The target was the UPF0235 protein RMSM_04168 from Planctomycetota, with the sequence: MIGIKQHGDHCTIDVHVTPKAKQASIGGCHDSALRVSVTAPADKGKANKAVEKSIATIFGVAKSNVEVVRGSTSRRKTVAIAGVSEAEVRKRLDPLLCDDAGR

The starting binder was a nanobody, numbered sequentially along its chain: QWQLVESGGGLVQAGGSLRLSCTASGFTIRGSNSGWYRQTAGNEREWVAFIAYDGYTSYADSVKGRFTISRDNAKNTVYLQMNSLKPEDTAVYYCATVARRRRIYYFYWGQGTPVTVSS

Structure prediction before any mutation:
Amino acid sequence: MIGIKQHGDHCTIDVHVTPKAKQASIGGCHDSALRVSVTAPADKGKANKAVEKSIATIFGVAKSNVEVVRGSTSRRKTVAIAGVSEAEVRKRLDPLLCDDAGR
Amino acid sequence: QWQLVESGGGLVQAGGSLRLSCTASGFTIRGSNSGWYRQTAGNEREWVAFIAYDGYTSYADSVKGRFTISRDNAKNTVYLQMNSLKPEDTAVYYCATVARRRRIYYFYWGQGTPVTVSS
Repeated sequence: MIGIKQHGDHCTIDVHVTPKAKQASIGGCHDSALRVSVTAPADKGKANKAVEKSIATIFGVAKSNVEVVRGSTSRRKTVAIAGVSEAEVRKRLDPLLCDDAGR
Repeated sequence: QWQLVESGGGLVQAGGSLRLSCTASGFTIRGSNSGWYRQTAGNEREWVAFIAYDGYTSYADSVKGRFTISRDNAKNTVYLQMNSLKPEDTAVYYCATVARRRRIYYFYWGQGTPVTVSS
């Protein structure tokens, strides 16, 4: 299960990042983290920026509302998301989780 | 084959209006999240507007009250109504759609439609 934590004016989610993918995608899980594939190289700053842009796109917020706050040099990262409610985050992530069979 | 095609760009006087269209093929826009972005030379693509599969919308501060995003599922098309246009709205406008296959969101972009707002 992917943990979403409310921290006042923002939420955090855990992601597992695959760099240098052929196509950008978000969905599925790995060790209770949301899988995120980006085309950017594993180079520390580039992959993080690509993750932030992809997350901002799926939630309809400015890129500045999304930040990798933990795990900047790790495939497992914590991403902060402002400008969208926890309820909306949960609603949009539910169909991406490892089990889409019955919700 | 998934494709997005934008149209409706062009030259318009400041204060005028345009409606951009983004038509999807190869997937149904119903159930997808869509957005509009814009880009000026030498700059990063800037988010403009968003519409979720359930109808939730959000806008960049610079366009709130002037631009409206909408979706027509029967025409498989997302629109951006742009009113009270300003010279700083001049850009190439791109449509983006986040389409779900099974449990995976994939990101698709159109090729862009240029908009010029003259003073």

All structures and binding changes were computed rather than measured, and reflect how a predictive model judged each variant's interface.

In the first round, the CDR3 mutation Y106S was predicted to bind far worse than the starting design. The tyrosine had rested against target Q23 and S25, and with serine the model could not place the binder reliably. A short hydroxyl side chain probably could not cover the surface that the ring had occupied.

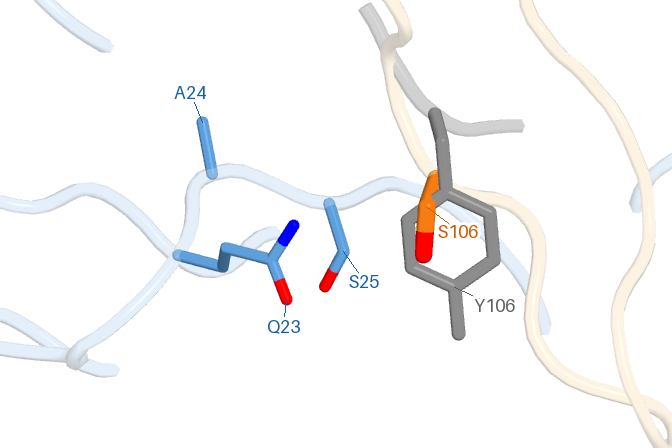
Binder mutation Y106S, with the old side chain in gray, the new one in orange and target Q23, A24 and S25 in blue. These views use one predicted model apiece and draw its polar contacts as dashes; some don't hold up in repeat predictions, and the text doesn't count them.

R103L, also in CDR3, ranked worse than the starting design, which remained the incumbent. The arginine had lain against target L96 and C98 and hydrogen-bonded to the backbone of L97, whereas leucine, whose side chain cannot form such a bond, only grazed target G27, L96 and D99. Binder N33 gained a hydrogen bond to the backbone of target I58, but binder R100 and F107 lost their packing against target P95 and I58, respectively.

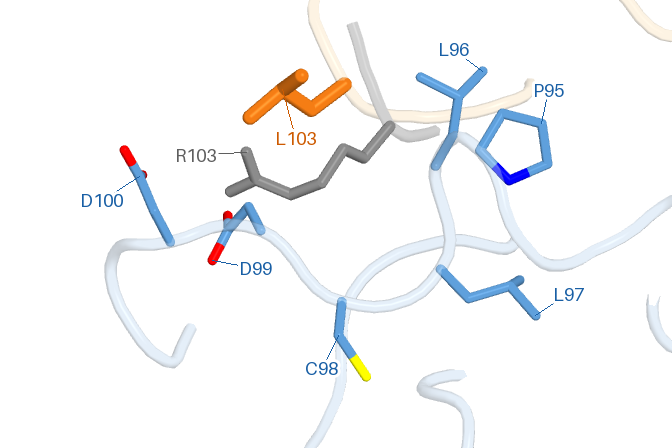
R103L beside the target stretch from P95 to D100.

The third round tested F50I in CDR2, and predicted binding was much weaker. The phenylalanine had contacted target I58, F59, G60 and R92, a patch offering nonpolar side chains, backbone and the long arm of an arginine. Isoleucine was also hydrophobic, yet gave no dependable complex, suggesting that size or shape mattered as well.

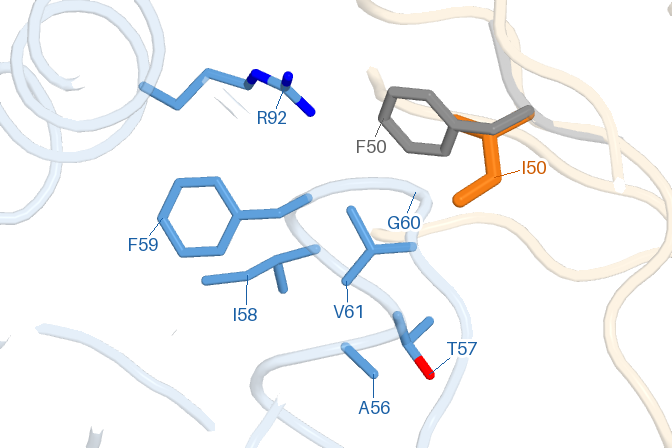
F50I laid onto the earlier design's pose, with target A56 to V61 and R92.

F50N came out far behind in the prediction, with the binder's placement uncertain. Its small polar amide was presumably a poor substitute for a ring beside target I58 and F59, since burying an amide is costly without hydrogen-bonding partners.

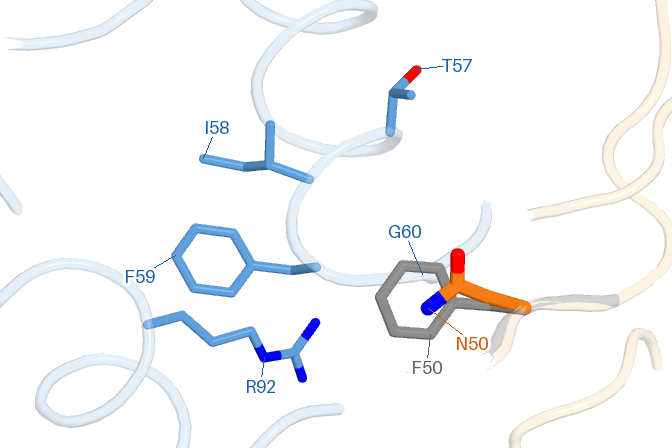
F50N superimposed on the earlier design's pose, with target T57 to G60 and R92.

With F50V, the design ranked far worse and had no well-defined binding mode. Valine was nonpolar, but it was probably too short to span the surface between target I58 and R92 as phenylalanine had.

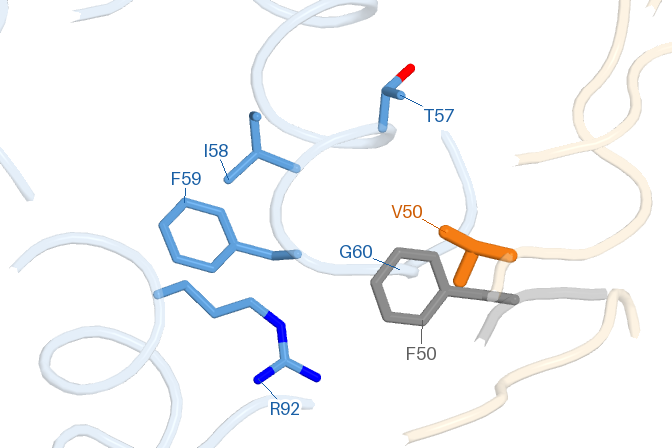
F50V with target T57, I58, F59, G60 and R92.

Round six introduced F50L, which was predicted to weaken binding greatly. Leucine lacked the branching near the backbone found in isoleucine and valine, yet the model still could not settle on a complex. This pointed to loss of the broad, flat ring as the shared problem.

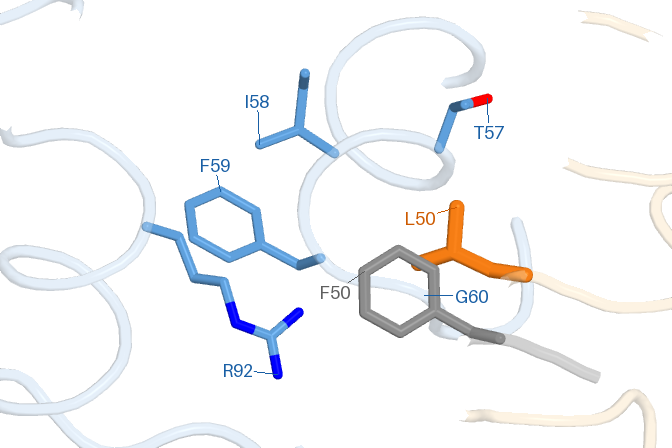
F50L near target T57 to G60 and R92.

The CDR2 mutation Y56H was predicted to bind worse than the incumbent. Tyrosine had only brushed target E88 and R92, while histidine both packed against R92 and hydrogen-bonded to it. These contacts did not explain the result, and showed that an added hydrogen bond need not improve a design.

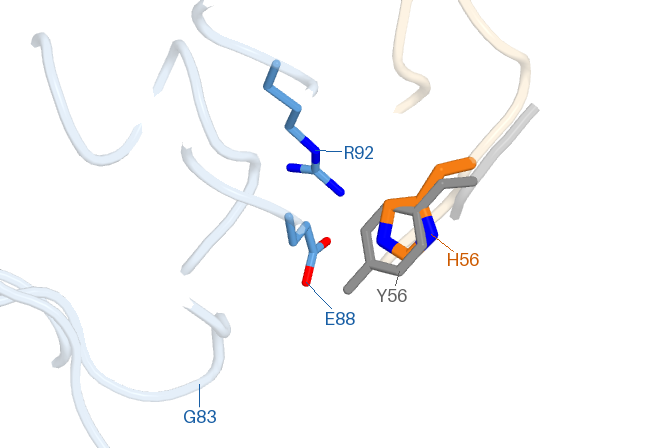
Y56H with target G83, E88 and R92.

S58Y, in the same loop, came out far behind. The binder's serine had hydrogen-bonded to the backbone of target G60, and the variant could not be positioned with confidence. Glycine allows a close approach to the main chain, so a bulky tyrosine may have crowded the site while carrying its hydroxyl too far out to keep the bond.

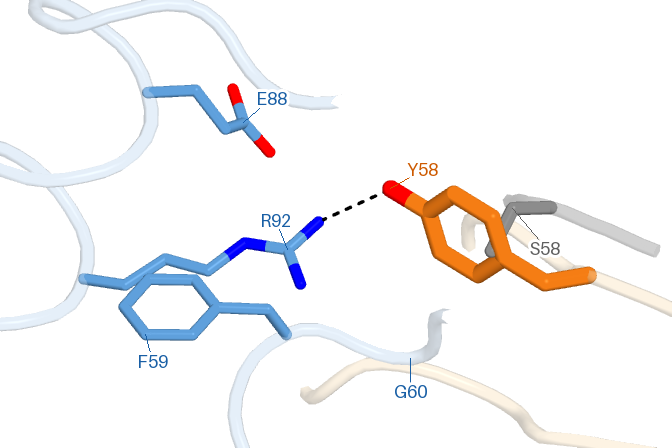
S58Y with target F59, G60, E88 and R92.

In round nine, R100W in CDR3 ranked worse. The arginine had leaned on target P95. Although aromatic rings often stack well on proline, tryptophan here left the modelled complex uncertain, perhaps because a rigid indole could not follow the path of the flexible arginine.

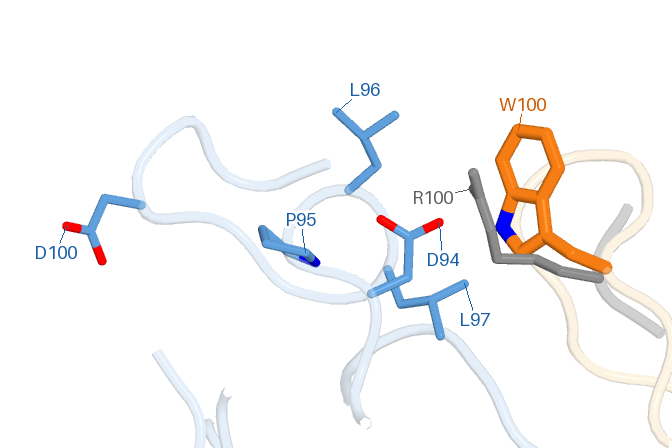
R100W with target D94 to L97 and D100.

Predicted binding was far weaker with F50A. A methyl group could offer little of the ring's packing against target I58, F59, G60 and R92, and no reliable arrangement emerged. This agreed with the other replacements at that position, all of which had removed the aromatic ring.

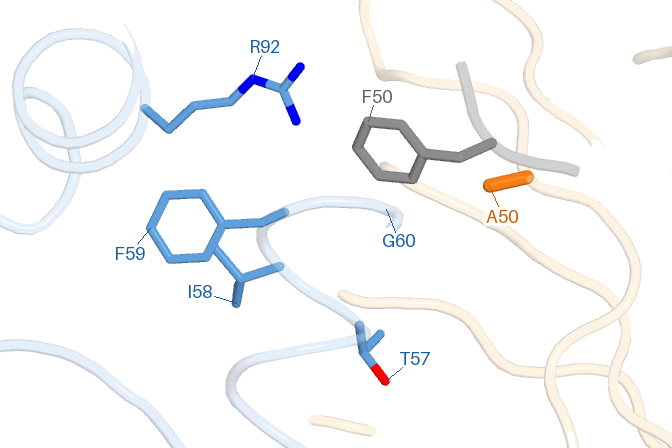
F50A beside target T57 to G60 and R92.

R102W, in CDR3, left the ranking essentially unchanged, and the starting design stayed the incumbent. Neither arginine nor tryptophan made a persistent contact with the target, which probably explained why so large a change in charge and shape was tolerated.

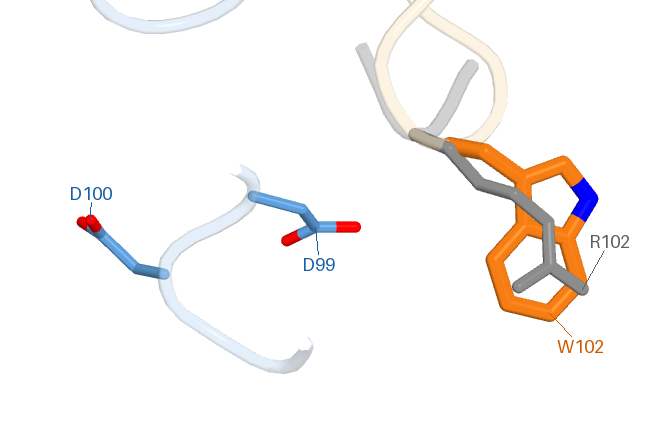
R102W with target D99 and D100.

Round twelve tested Y53W in CDR2, which was predicted to bind better and became the incumbent. Tyrosine had packed against target R92, whereas tryptophan lay on target P95, a contact that binder R100 gave up. The broad indole may have covered the proline ring more effectively than the arginine had. Given the result of R100W, the value of a tryptophan near this proline seemed to depend on which loop presented it.

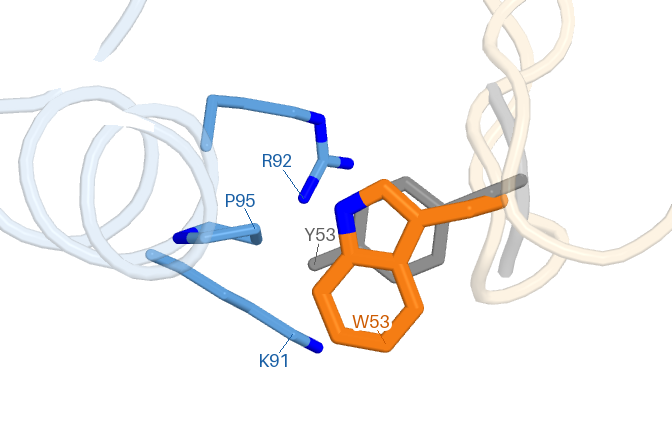
Y53W with target K91, R92 and P95.

Y56Q, made on the Y53W design, ranked worse. In this incumbent the tyrosine packed against target R92, but glutamine only skimmed target E88, K91 and R92, suggesting that it covered the arginine less well. Gains elsewhere did not compensate: binder F50 packed against target R92, binder N33 hydrogen-bonded to the backbone of target I58, and the backbone of binder F107 bonded to target Q23.

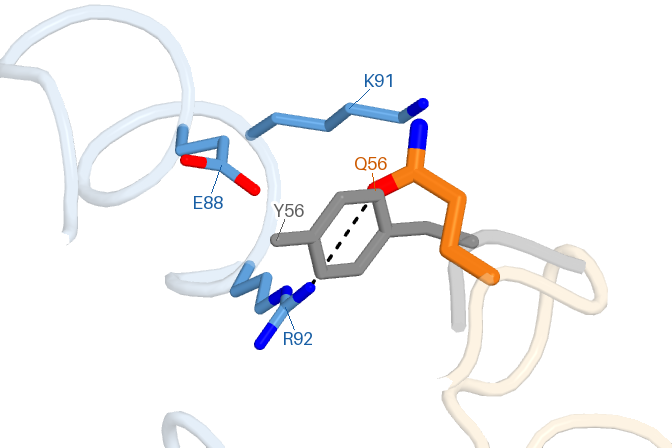
Y56Q with target E88, K91 and R92.

R103L was then retried on the Y53W background and came out behind. Here the arginine lay against target D99 and D100, acidic residues suited to its charge, while leucine made only glancing contact with target I26 to G28 and P95 to C98. Binder N33 again gained its bond to the backbone of target I58. On both backgrounds, a long polar side chain appeared to suit this stretch of the target better than a shorter nonpolar one.

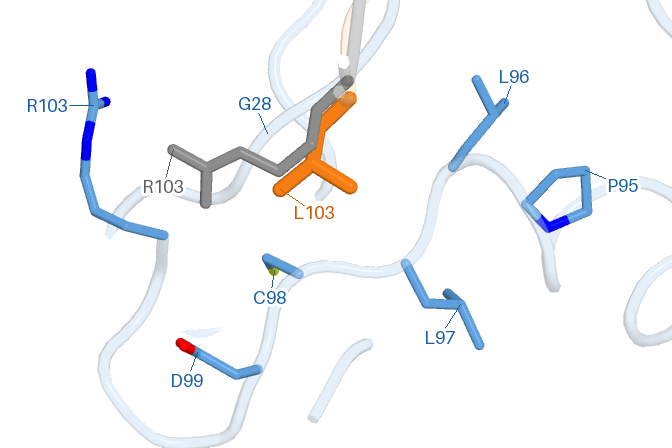
Binder R103L with target G28, P95 to D99 and the target's own R103.

The CDR3 mutation F107P was predicted to weaken binding. Phenylalanine had reached across target A24, S25 and I26 to the helical residues S54 and T57, and proline retained only A24. Loss of that bridge between strand and helix probably outweighed the new packing of binder W53 against target K91 and of binder R100 against target P95.

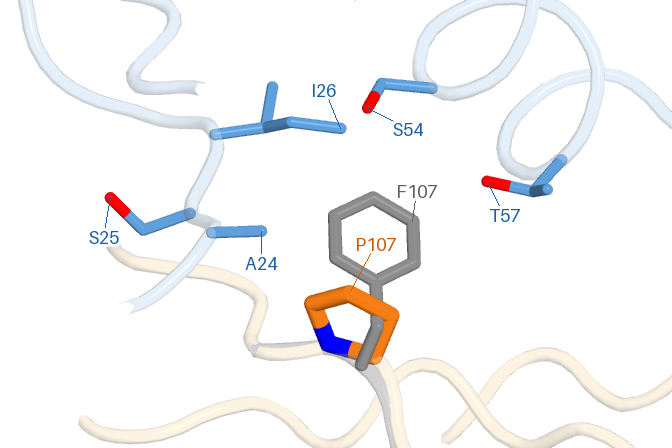
F107P with target A24, S25, I26, S54 and T57.

In round sixteen, N33Y in CDR1 came out far ahead in the prediction and was carried forward with Y53W. Asparagine had scarcely reached target I58. Tyrosine packed against target I58, R92, P95 and L96 and hydrogen-bonded to the backbone of R92, so its ring appeared to fill a largely nonpolar space between two helices while its hydroxyl found a partner.

The surrounding interface also gained contacts. Binder F50 packed against target R92, binder W53 hydrogen-bonded to the backbone of target K91, and binder Y105 packed against target I26. Part of the benefit may therefore have come from better seating of the neighbouring loops.

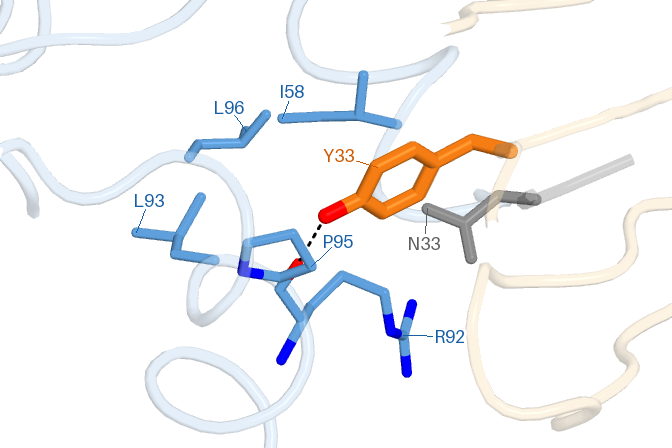
N33Y with target I58, R92, L93, P95 and L96.

G55D, in CDR2, ranked about level with the new incumbent and was not kept. Neither glycine nor aspartate engaged the target consistently. Binder W109 picked up a contact with target K53, without an evident effect on predicted binding.

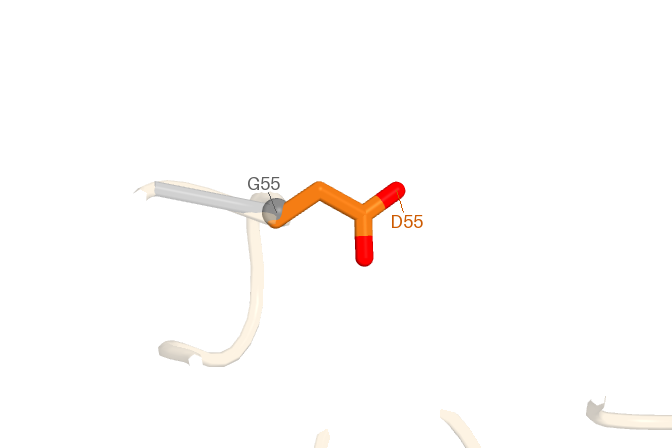
G55D, with no target residue close enough to be drawn.

With Y108Q in CDR3, predicted binding was much the same, and the incumbent stood. Both side chains made only marginal contact with target Q23, suggesting that this ring, unlike those of binder Y106 and F107, was peripheral to the interface.

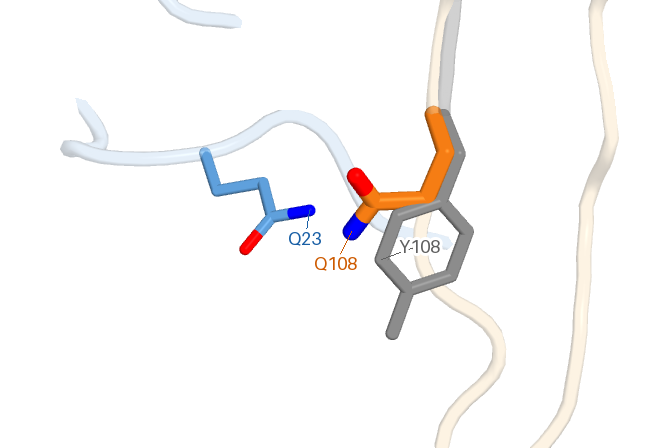
Y108Q with target Q23.

Round nineteen introduced D54K in CDR2, which ranked far worse. The aspartate had formed a salt bridge with target K91, and the lysine variant had no trustworthy placement. Reversing the charge probably turned an attraction into a repulsion at a basic part of the target helix.

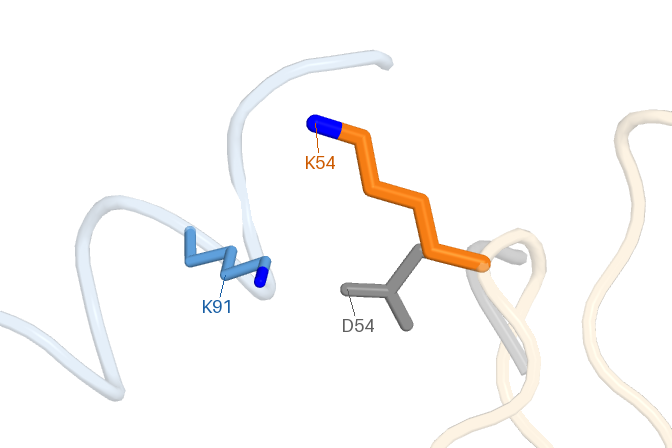
D54K laid onto the earlier design's pose, with target K91.

The best design overall was N33Y/Y53W, which had a confidently modelled interface and was predicted to bind far better than the starting nanobody. Its sequence was: QWQLVESGGGLVQAGGSLRLSCTASGFTIRGSYSGWYRQTAGNEREWVAFIAWDGYTSYADSVKGRFTISRDNAKNTVYLQMNSLKPEDTAVYYCATVARRRRIYYFYWGQGTPVTVSS

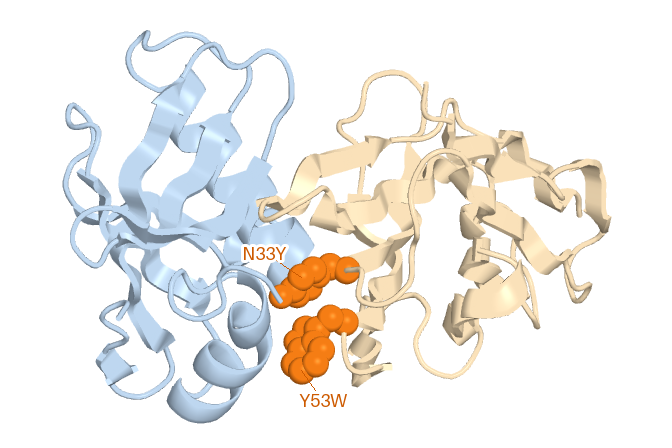
The whole final complex, with the target in pale blue, the binder in pale orange and the side chains that differ from the start as orange spheres.

The predictions favored a binder that set aromatic rings against the target's helical surface around I58, R92, P95 and L96. Tyrosine at binder position 33 gave the largest gain, tryptophan at 53 covered target P95, and phenylalanine at 50 far outranked every replacement tried. Nearby, the preferred binder residues were an acidic D54 opposite target K91, Y56 against target R92 and a small hydrogen-bonding S58 at the backbone of target G60.

In CDR3, the predictions favored the rings of Y106 and F107 along target Q23 to I26, and arginine over the hydrophobic alternatives tried at binder positions 100 and 103. Binder Y105 paired its backbone with that of target I26, while framework Y37, E44 and W47 met target T57, K63 and G60 to A62, respectively, although none of these was tested by mutation. Changes at binder positions 55, 102 and 108 made little difference. The changes most strongly disfavored in the predictions were removing the ring at binder position 50 or 106, adding bulk at 58 and placing a positive charge at 54.